# A helical minibinder against a CS domain-containing protein

The starting design was a 94-residue helical minibinder that lay against its target, a CS domain-containing protein, using mainly its first, second and fourth helices.

Target: MAGNGGETEVYTWTQTLQQVTVVLKQAVAHKRDLKVTIRVNRLQVECGGRVLIDGELHRPIKPGDSLWYLEGSRLVIELEKANNMEWWSRVIVGDPEIDPTKCEPETSHLSDLDGETRQLVEKMMLQQRARLQAERSSSQQGGSCLKR

Starting binder: SKEKEKLFKKLGKVLFFFITEIKKAGDDKEKKQDDLDVFIDVAAVLLPEVSLEEIQEKMKGALEIKSEALMQKVMLKKLEEAVDLHFKRKEENQ

A model of the two together, with the target as the first chain:
């Protein structure tokens, strides 16, 4: 997953405005080797008794909406931002920073919307296209000499 | 304010879709404004306590912001303000 993040020697990370995704570089043999603690302002990751990540988060998150899991042997941590209106420059205070003014929105599609909202958006897009087409047809009538 | 957070997330997703369309428009300022206008129309339907004109005014100048990340941040901030206003007015009418 490309996008708006960076890396340290321990992890890579990406973000949307709503979420930070952290992926541990070290492969994890067994889930039971992991201790992952997600708190409002802190993230701690231990594997086999070794602390791999422990620090203050750049900004607050919602621990109850955050989770972690193994995807194969890769530890993935999804941190739900408390403020979903800012780009983060880092995950952990003290870690290398990116320039958040260079972050770009993820590509988004109509299928990302619930059905009722998608229908509303499609309706408004069609209404606008109809208005623009009516204006174009009016201006082209009579070889563009038509008065309005 | 679980309702407020839910509605803000819904409108935020709509905004992200239109920001994607605005990015695709490149240097076509008319197309960018057309896309923003559709978003404003959708937002006015979903925020009946906030007028279309109020939402237009909040979004004024956003397309002039050169950094796309900053433009998105500003638009989301203005959207949050509109959602807050909607729920404030809705509660005053109870």
């Amino acid at each position: 997953m490309a996008g708006n993040g960076g890396e340290t020697e321990v992890y890579t990370w990406t973000q949307t405005l709503q979420q930070v995704t952290v992926v541990l570089k070290q492969a994890v043999a067994h889930k039971r080797d992991l201790k992952v603690t997600i708190r409002v302002n802190r993230l701690q990751v231990e594997c086999g008794g070794r602390v791999l990540i422990d620090g203050e988060l750049h900004r607050p998150i919602k621990p109850g909406d955050s989770l972690w899991y193994l995807e194969g042997s890769r530890l993935v941590i999804e941190l739900e931002k408390a403020n979903n209106m800012e780009w983060w420059s880092r995950v952990i205070v003290g870690d290398p920073e990116i320039d958040p003014t260079k972050c770009e929105p993820e590509t988004s599609h109509l299928s990302d919307l619930d059905g009722e909202t998608r229908q509303l958006v499609e309706k408004m897009m069609l209404q606008q296209r109809a208005r623009l087409q009516a204006e174009r047809s009016s201006s082209q009538q009579g070889g563009s000499c038509l008065k309005r | 304010s679980k309702e407020k957070e839910k509605l803000f997330k819904k409108l935020g997703k709509v905004l992200f879709f239109f920001i994607t369309e605005i990015k695709k428009a490149g240097d076509d300022k008319e197309k960018k404004q057309d896309d923003l206008d559709v978003f404003i129309d959708v937002a006015a339907v979903l925020l009946p306590e906030v007028s279309l004109e109020e939402i237009q005014e909040k979004m004024k100048g956003a397309l002039e912001i050169k950094s796309e990340a900053l433009m998105q941040k500003v638009m989301l901030k203005k959207l949050e303000e509109a959602v807050d206003l909607h729920f404030k007015r809705k509660e005053e009418n109870q």

Binder helices 1 and 2 met a target helix bearing Leu120, Val121, Met124 and Met125. Helix 1 also ran alongside the target loop from Glu104 to His109, while helix 4 reached from the target's Pro105 across to Met85. All structures and effects on binding described here were computed, not measured, and may be mistaken. Each mutant was compared with the baseline, the best design up to that point.

## The three contact helices

The first mutant combined E5I and F17Y in helix 1, and predicted affinity was about unchanged. Isoleucine gave up the salt bridge from binder Glu5 to target Lys62. Tyrosine kept the contacts of Phe17 with target His109 and Leu110 and added Ser108, but left Val121 and Met125. The more polar ring seemed to trade the hydrophobic helix for the loop, and the baseline stayed as it was.

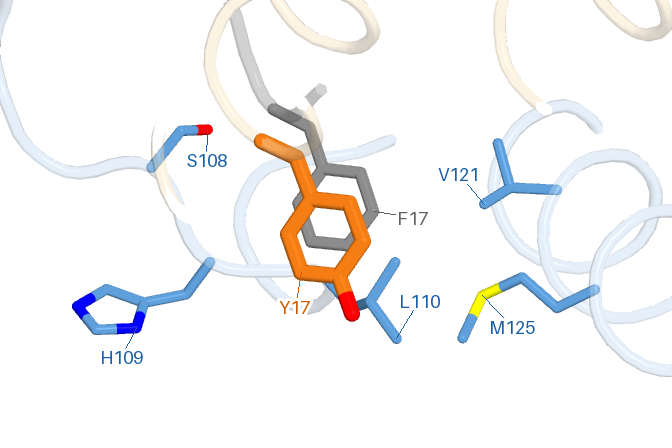
F17Y near target Ser108, His109, Leu110, Val121 and Met125, with the old side chain gray, the new one orange and target residues blue. Dashes in these pictures mark polar contacts in a single prediction; the discussion ignores those that don't recur across predictions.

V45I in helix 2, paired with L76A in helix 4, was computed to be neutral and was not kept. The larger isoleucine reached target Met124 as well as Leu120, and alanine still touched target Met85, as leucine had. Elsewhere, binder Gln72 gained a hydrogen bond to target Trp87, while binder Asp41 lost its salt bridge to target Arg131.

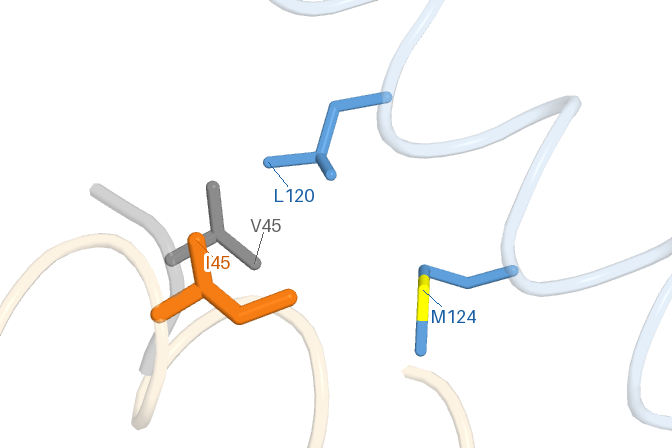
V45I beside target Leu120 and Met124.

Reversing a charge in helix 4 with E80K made no appreciable difference to predicted binding. Glutamate and lysine both leaned against target Met85, which suggested that this contact relied on the aliphatic part of the side chain more than its charge. Glu80 stayed.

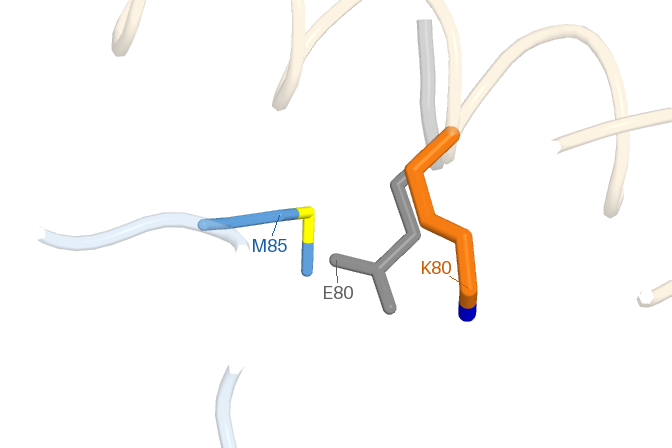
E80K beside target Met85.

F17M in helix 1 and V42P in helix 2 were together predicted to impair binding severely. Binder Phe17 had nestled among target His109, Leu110, Val121 and Met125, and binder Val42 against target Leu120, Val121 and Met124. The mutant could not be placed reliably, so its contacts were unknown. Proline lacks the amide hydrogen that a helix needs, and methionine lacks a broad aromatic face. Either could have been responsible, and both were discarded.

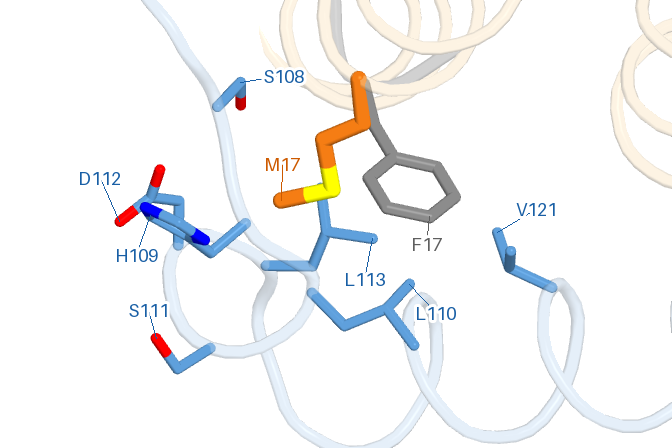
F17M, overlaid on the baseline's pose, with target Ser108 through Leu113 and Val121.

## The target loop and the adjoining helix

With F16N and T20S, both in helix 1, predicted affinity was higher. Binder Phe16 had rested on target Leu17 and Gln18, whereas asparagine only grazed target Ser108. Serine kept the hydrogen bond from Thr20 to the target's Ser108 backbone and the contact with Thr107, but lost the bond to the Glu106 backbone. Binder Gln72 gained a hydrogen bond to target Trp87, and binder Ala69 reached target Thr101, although both had also appeared in a neutral mutant. Smaller side chains may have let the binder settle more comfortably. The pair became the new baseline.

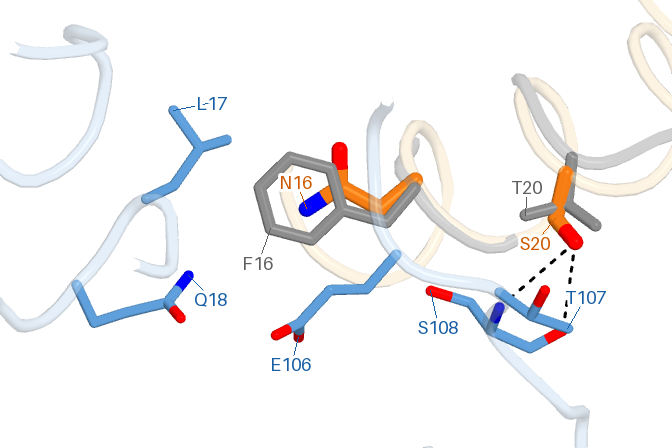
F16N and T20S with target Leu17, Gln18, Glu106, Thr107 and Ser108.

Predicted affinity held steady with F18L in helix 1 and E68M in helix 4, and neither was retained. Leucine failed to maintain the contacts of Phe18 with target Val121 and Met125, while methionine lay against target Pro105 just as glutamate had. The ring at binder position 18 appeared dispensable, unless methionine had offset its loss.

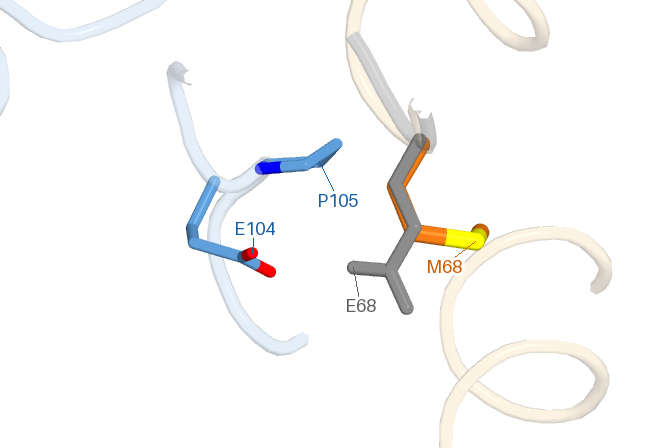
E68M near target Glu104 and Pro105.

Shortening two side chains, with V38A in helix 2 and E68D in helix 4, also left computed binding much the same. Alanine kept the contacts of Val38 with target Met124 and Met125 but fell short of Gln128, and the backbone hydrogen bond from binder Asp34 to that glutamine disappeared. Aspartate still met target Pro105, which seemed to accept varied neighbors. The baseline stood.

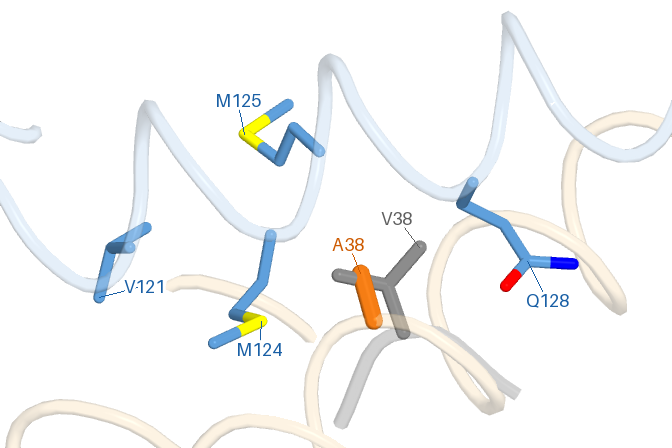
V38A with target Val121, Met124, Met125 and Gln128.

## Helix 4 and the loop around target Met85

K73E, in helix 4, was computed to be strongly favorable. Lysine had only brushed target Met85. Glutamate lay against target Glu86 and Trp87 and formed a hydrogen bond to the Trp87 backbone, while binder Glu80 registered a contact with Met85. A carboxylate can accept a hydrogen bond from a backbone amide, which lysine's ammonium group cannot. This probably anchored the helix to the loop, despite the acidic neighbor on the target. The mutation joined F16N and T20S in the baseline.

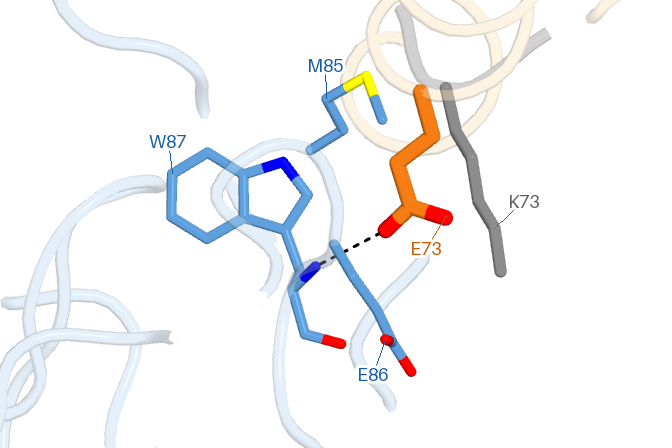
K73E with target Met85, Glu86 and Trp87.

One turn along the helix, L76R gave a much lower predicted affinity and was dropped. Arginine preserved leucine's contact with target Met85 and even added a hydrogen bond to its backbone, while binder Val14 lost touch with target Leu113. The likely cost was placing a charged group in a nonpolar contact, where the new bond could not repay the loss of hydration.

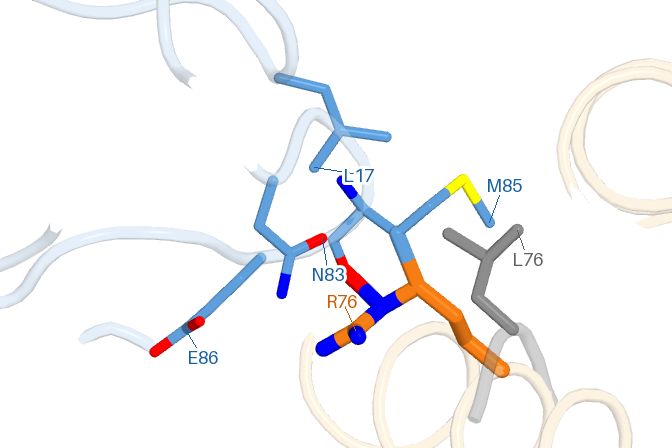
L76R among target Leu17, Asn83, Met85 and Glu86.

## The margins and the edge of the target loop

K9Q, in helix 1, had no clear effect on predicted binding. In this baseline, binder Lys9 had no persistent partner, and glutamine merely skimmed target Asn84. Neither polar side chain seemed to contribute much, and lysine was retained.

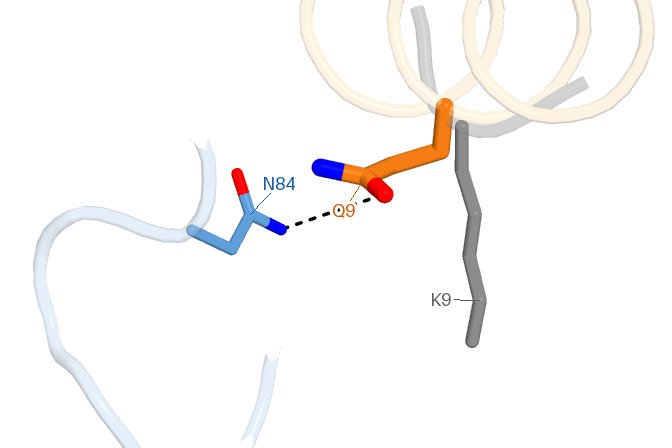
K9Q near target Asn84.

Restoring threonine in helix 1 with S20T was computed to be neutral. Both residues hydrogen-bonded to the backbone of target Ser108, with serine lying against Ser108 and threonine against Thr107. Either small hydroxyl residue evidently served. This hinted that F16N had mattered more in the earlier pair, although the background now included K73E. Serine remained.

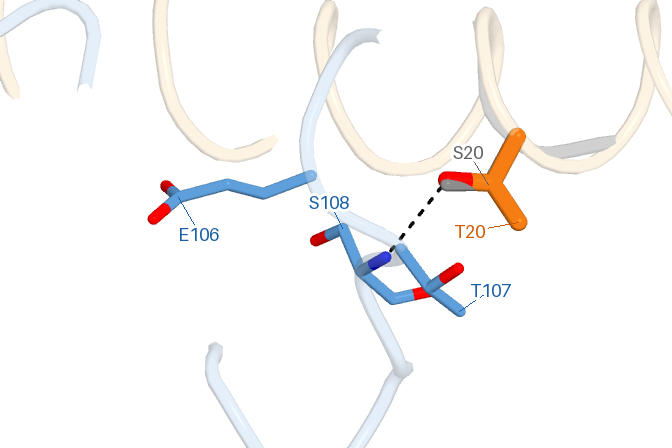
S20T beside target Glu106, Thr107 and Ser108.

For M59F, in helix 3, predicted affinity scarcely moved. Neither side chain made lasting contact with the target, so the added ring had nothing there to engage, and it was not adopted.

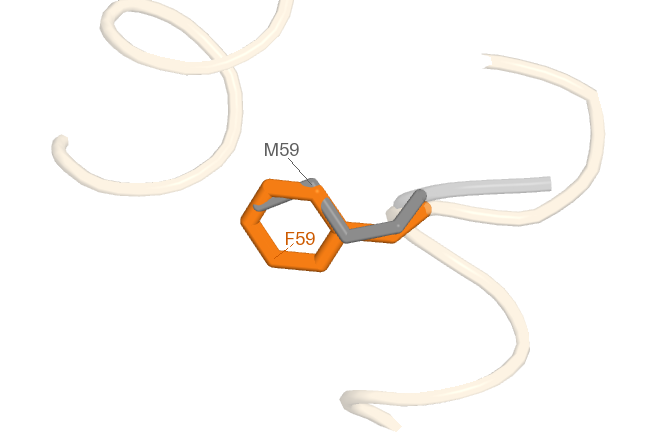
M59F, with no target residue close enough to be drawn.

## The Trp87 loop and the hydrophobic helix

E73Y, in helix 4, was predicted to impair binding greatly. Tyrosine lost glutamate's contacts with target Glu86 and Trp87, including the backbone hydrogen bond, and only grazed Met85. Binder Ala69 also parted from target Trp87, and binder Phe17 from target Met125. Like lysine, the bulky ring apparently could not present an acceptor to the loop backbone. Glu73 stayed.

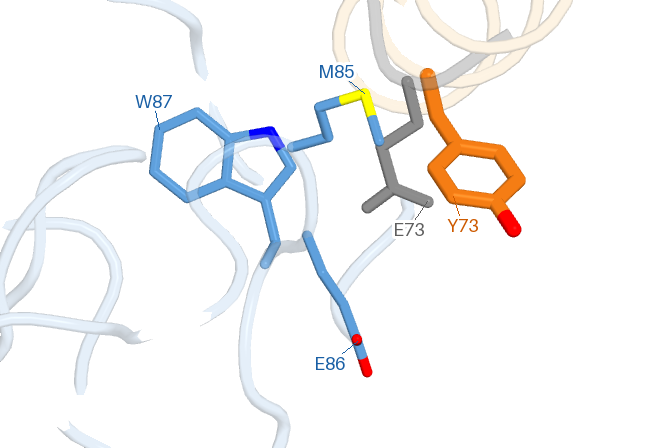
E73Y with target Met85, Glu86 and Trp87.

Combining L46I in helix 2 with L76N in helix 4 was computed to be unfavorable, and the pair was rejected. Isoleucine still touched target Leu120 and asparagine still touched target Met85, but binder Val14 and Phe18 lost target Leu113 and Met125, respectively. A polar residue at position 76 was a plausible cause, given that arginine had fared badly and alanine had been tolerated. The branched isoleucine could not be ruled out.

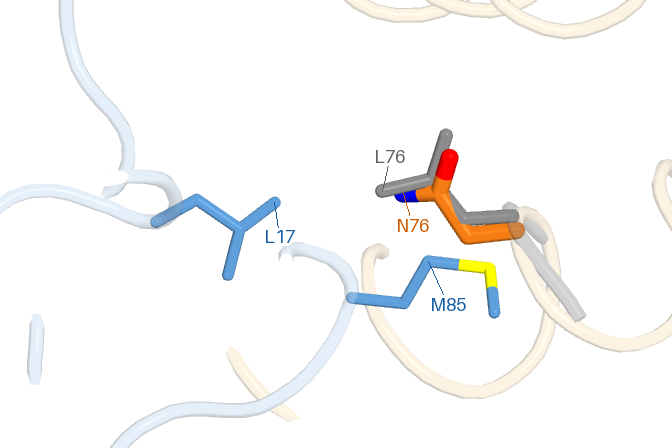
L76N near target Leu17 and Met85.

L46M, in helix 2, left predicted affinity where it had been. Methionine took over leucine's contact with target Leu120, and binder Lys10 lost its contact with target Thr117. One flexible hydrophobic residue seemed as good as the other, so leucine stayed.

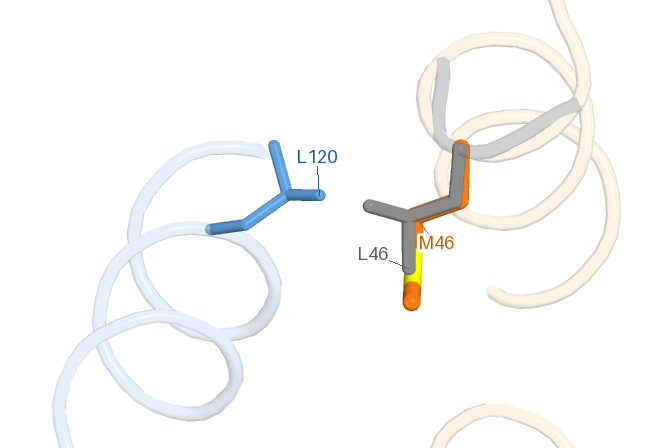
L46M beside target Leu120.

S20T in helix 1, now with D41N in helix 2, produced no meaningful change in computed binding and was not kept. Threonine again preserved the hydrogen bond to the target's Ser108 backbone. Asparagine gave up the salt bridge from Asp41 to target Arg131 and retained only a faint contact with Met124. That ion pair probably added little, as is common where water competes for the charges.

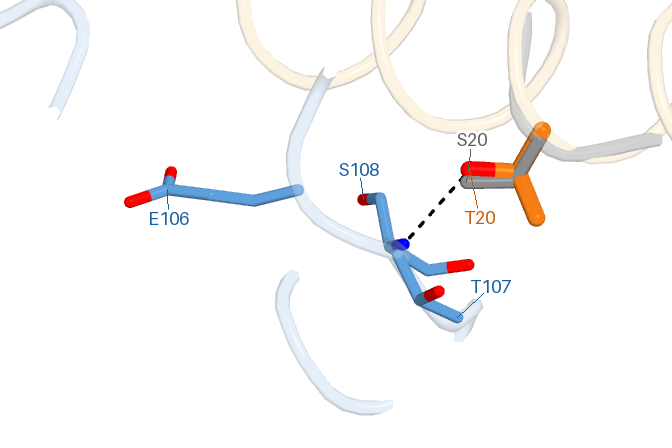
S20T with target Glu106, Thr107 and Ser108.

## What this target wants from a binder

The best design carried F16N, T20S and K73E. Its predicted affinity was much higher than that of the starting design, and its interface was modelled with confidence.

Final binder: SKEKEKLFKKLGKVLNFFISEIKKAGDDKEKKQDDLDVFIDVAAVLLPEVSLEEIQEKMKGALEIKSEALMQEVMLKKLEEAVDLHFKRKEENQ

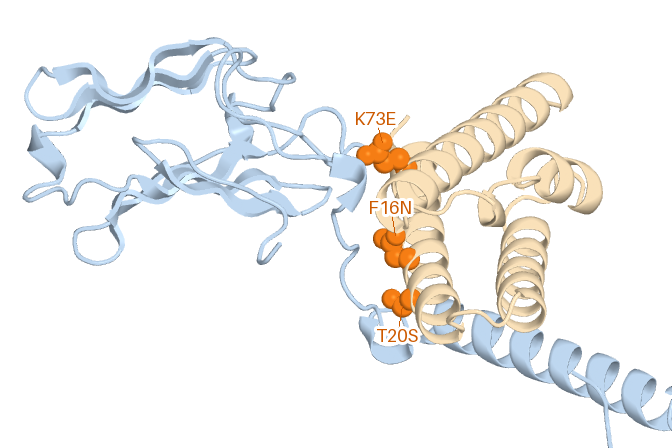
The final complex, with the target pale blue, the binder pale orange and the side chains that differ from the start as orange spheres.

The predictions most clearly favored glutamate at binder position 73, hydrogen-bonded to the backbone of target Trp87. Lysine and tyrosine were both far poorer there. Nearby, they favored a nonpolar residue at position 76 against target Met85, and argued against arginine and, less certainly, asparagine. Along the target's Ser108 loop, they favored serine or threonine at binder position 20, together with asparagine in place of phenylalanine at 16.

The modelled hydrophobic core rested on binder Phe17 and Val42, which together covered target Leu110, Leu120, Val121, Met124 and Met125. An aromatic residue at 17 and a nonpolar residue other than proline at 42 looked the safest choices, though the two were not tested separately. Binder positions 18, 38, 45 and 46 tolerated some changes in hydrophobic size, while the charges at 5, 9, 41, 68 and 80 appeared to matter little to predicted binding.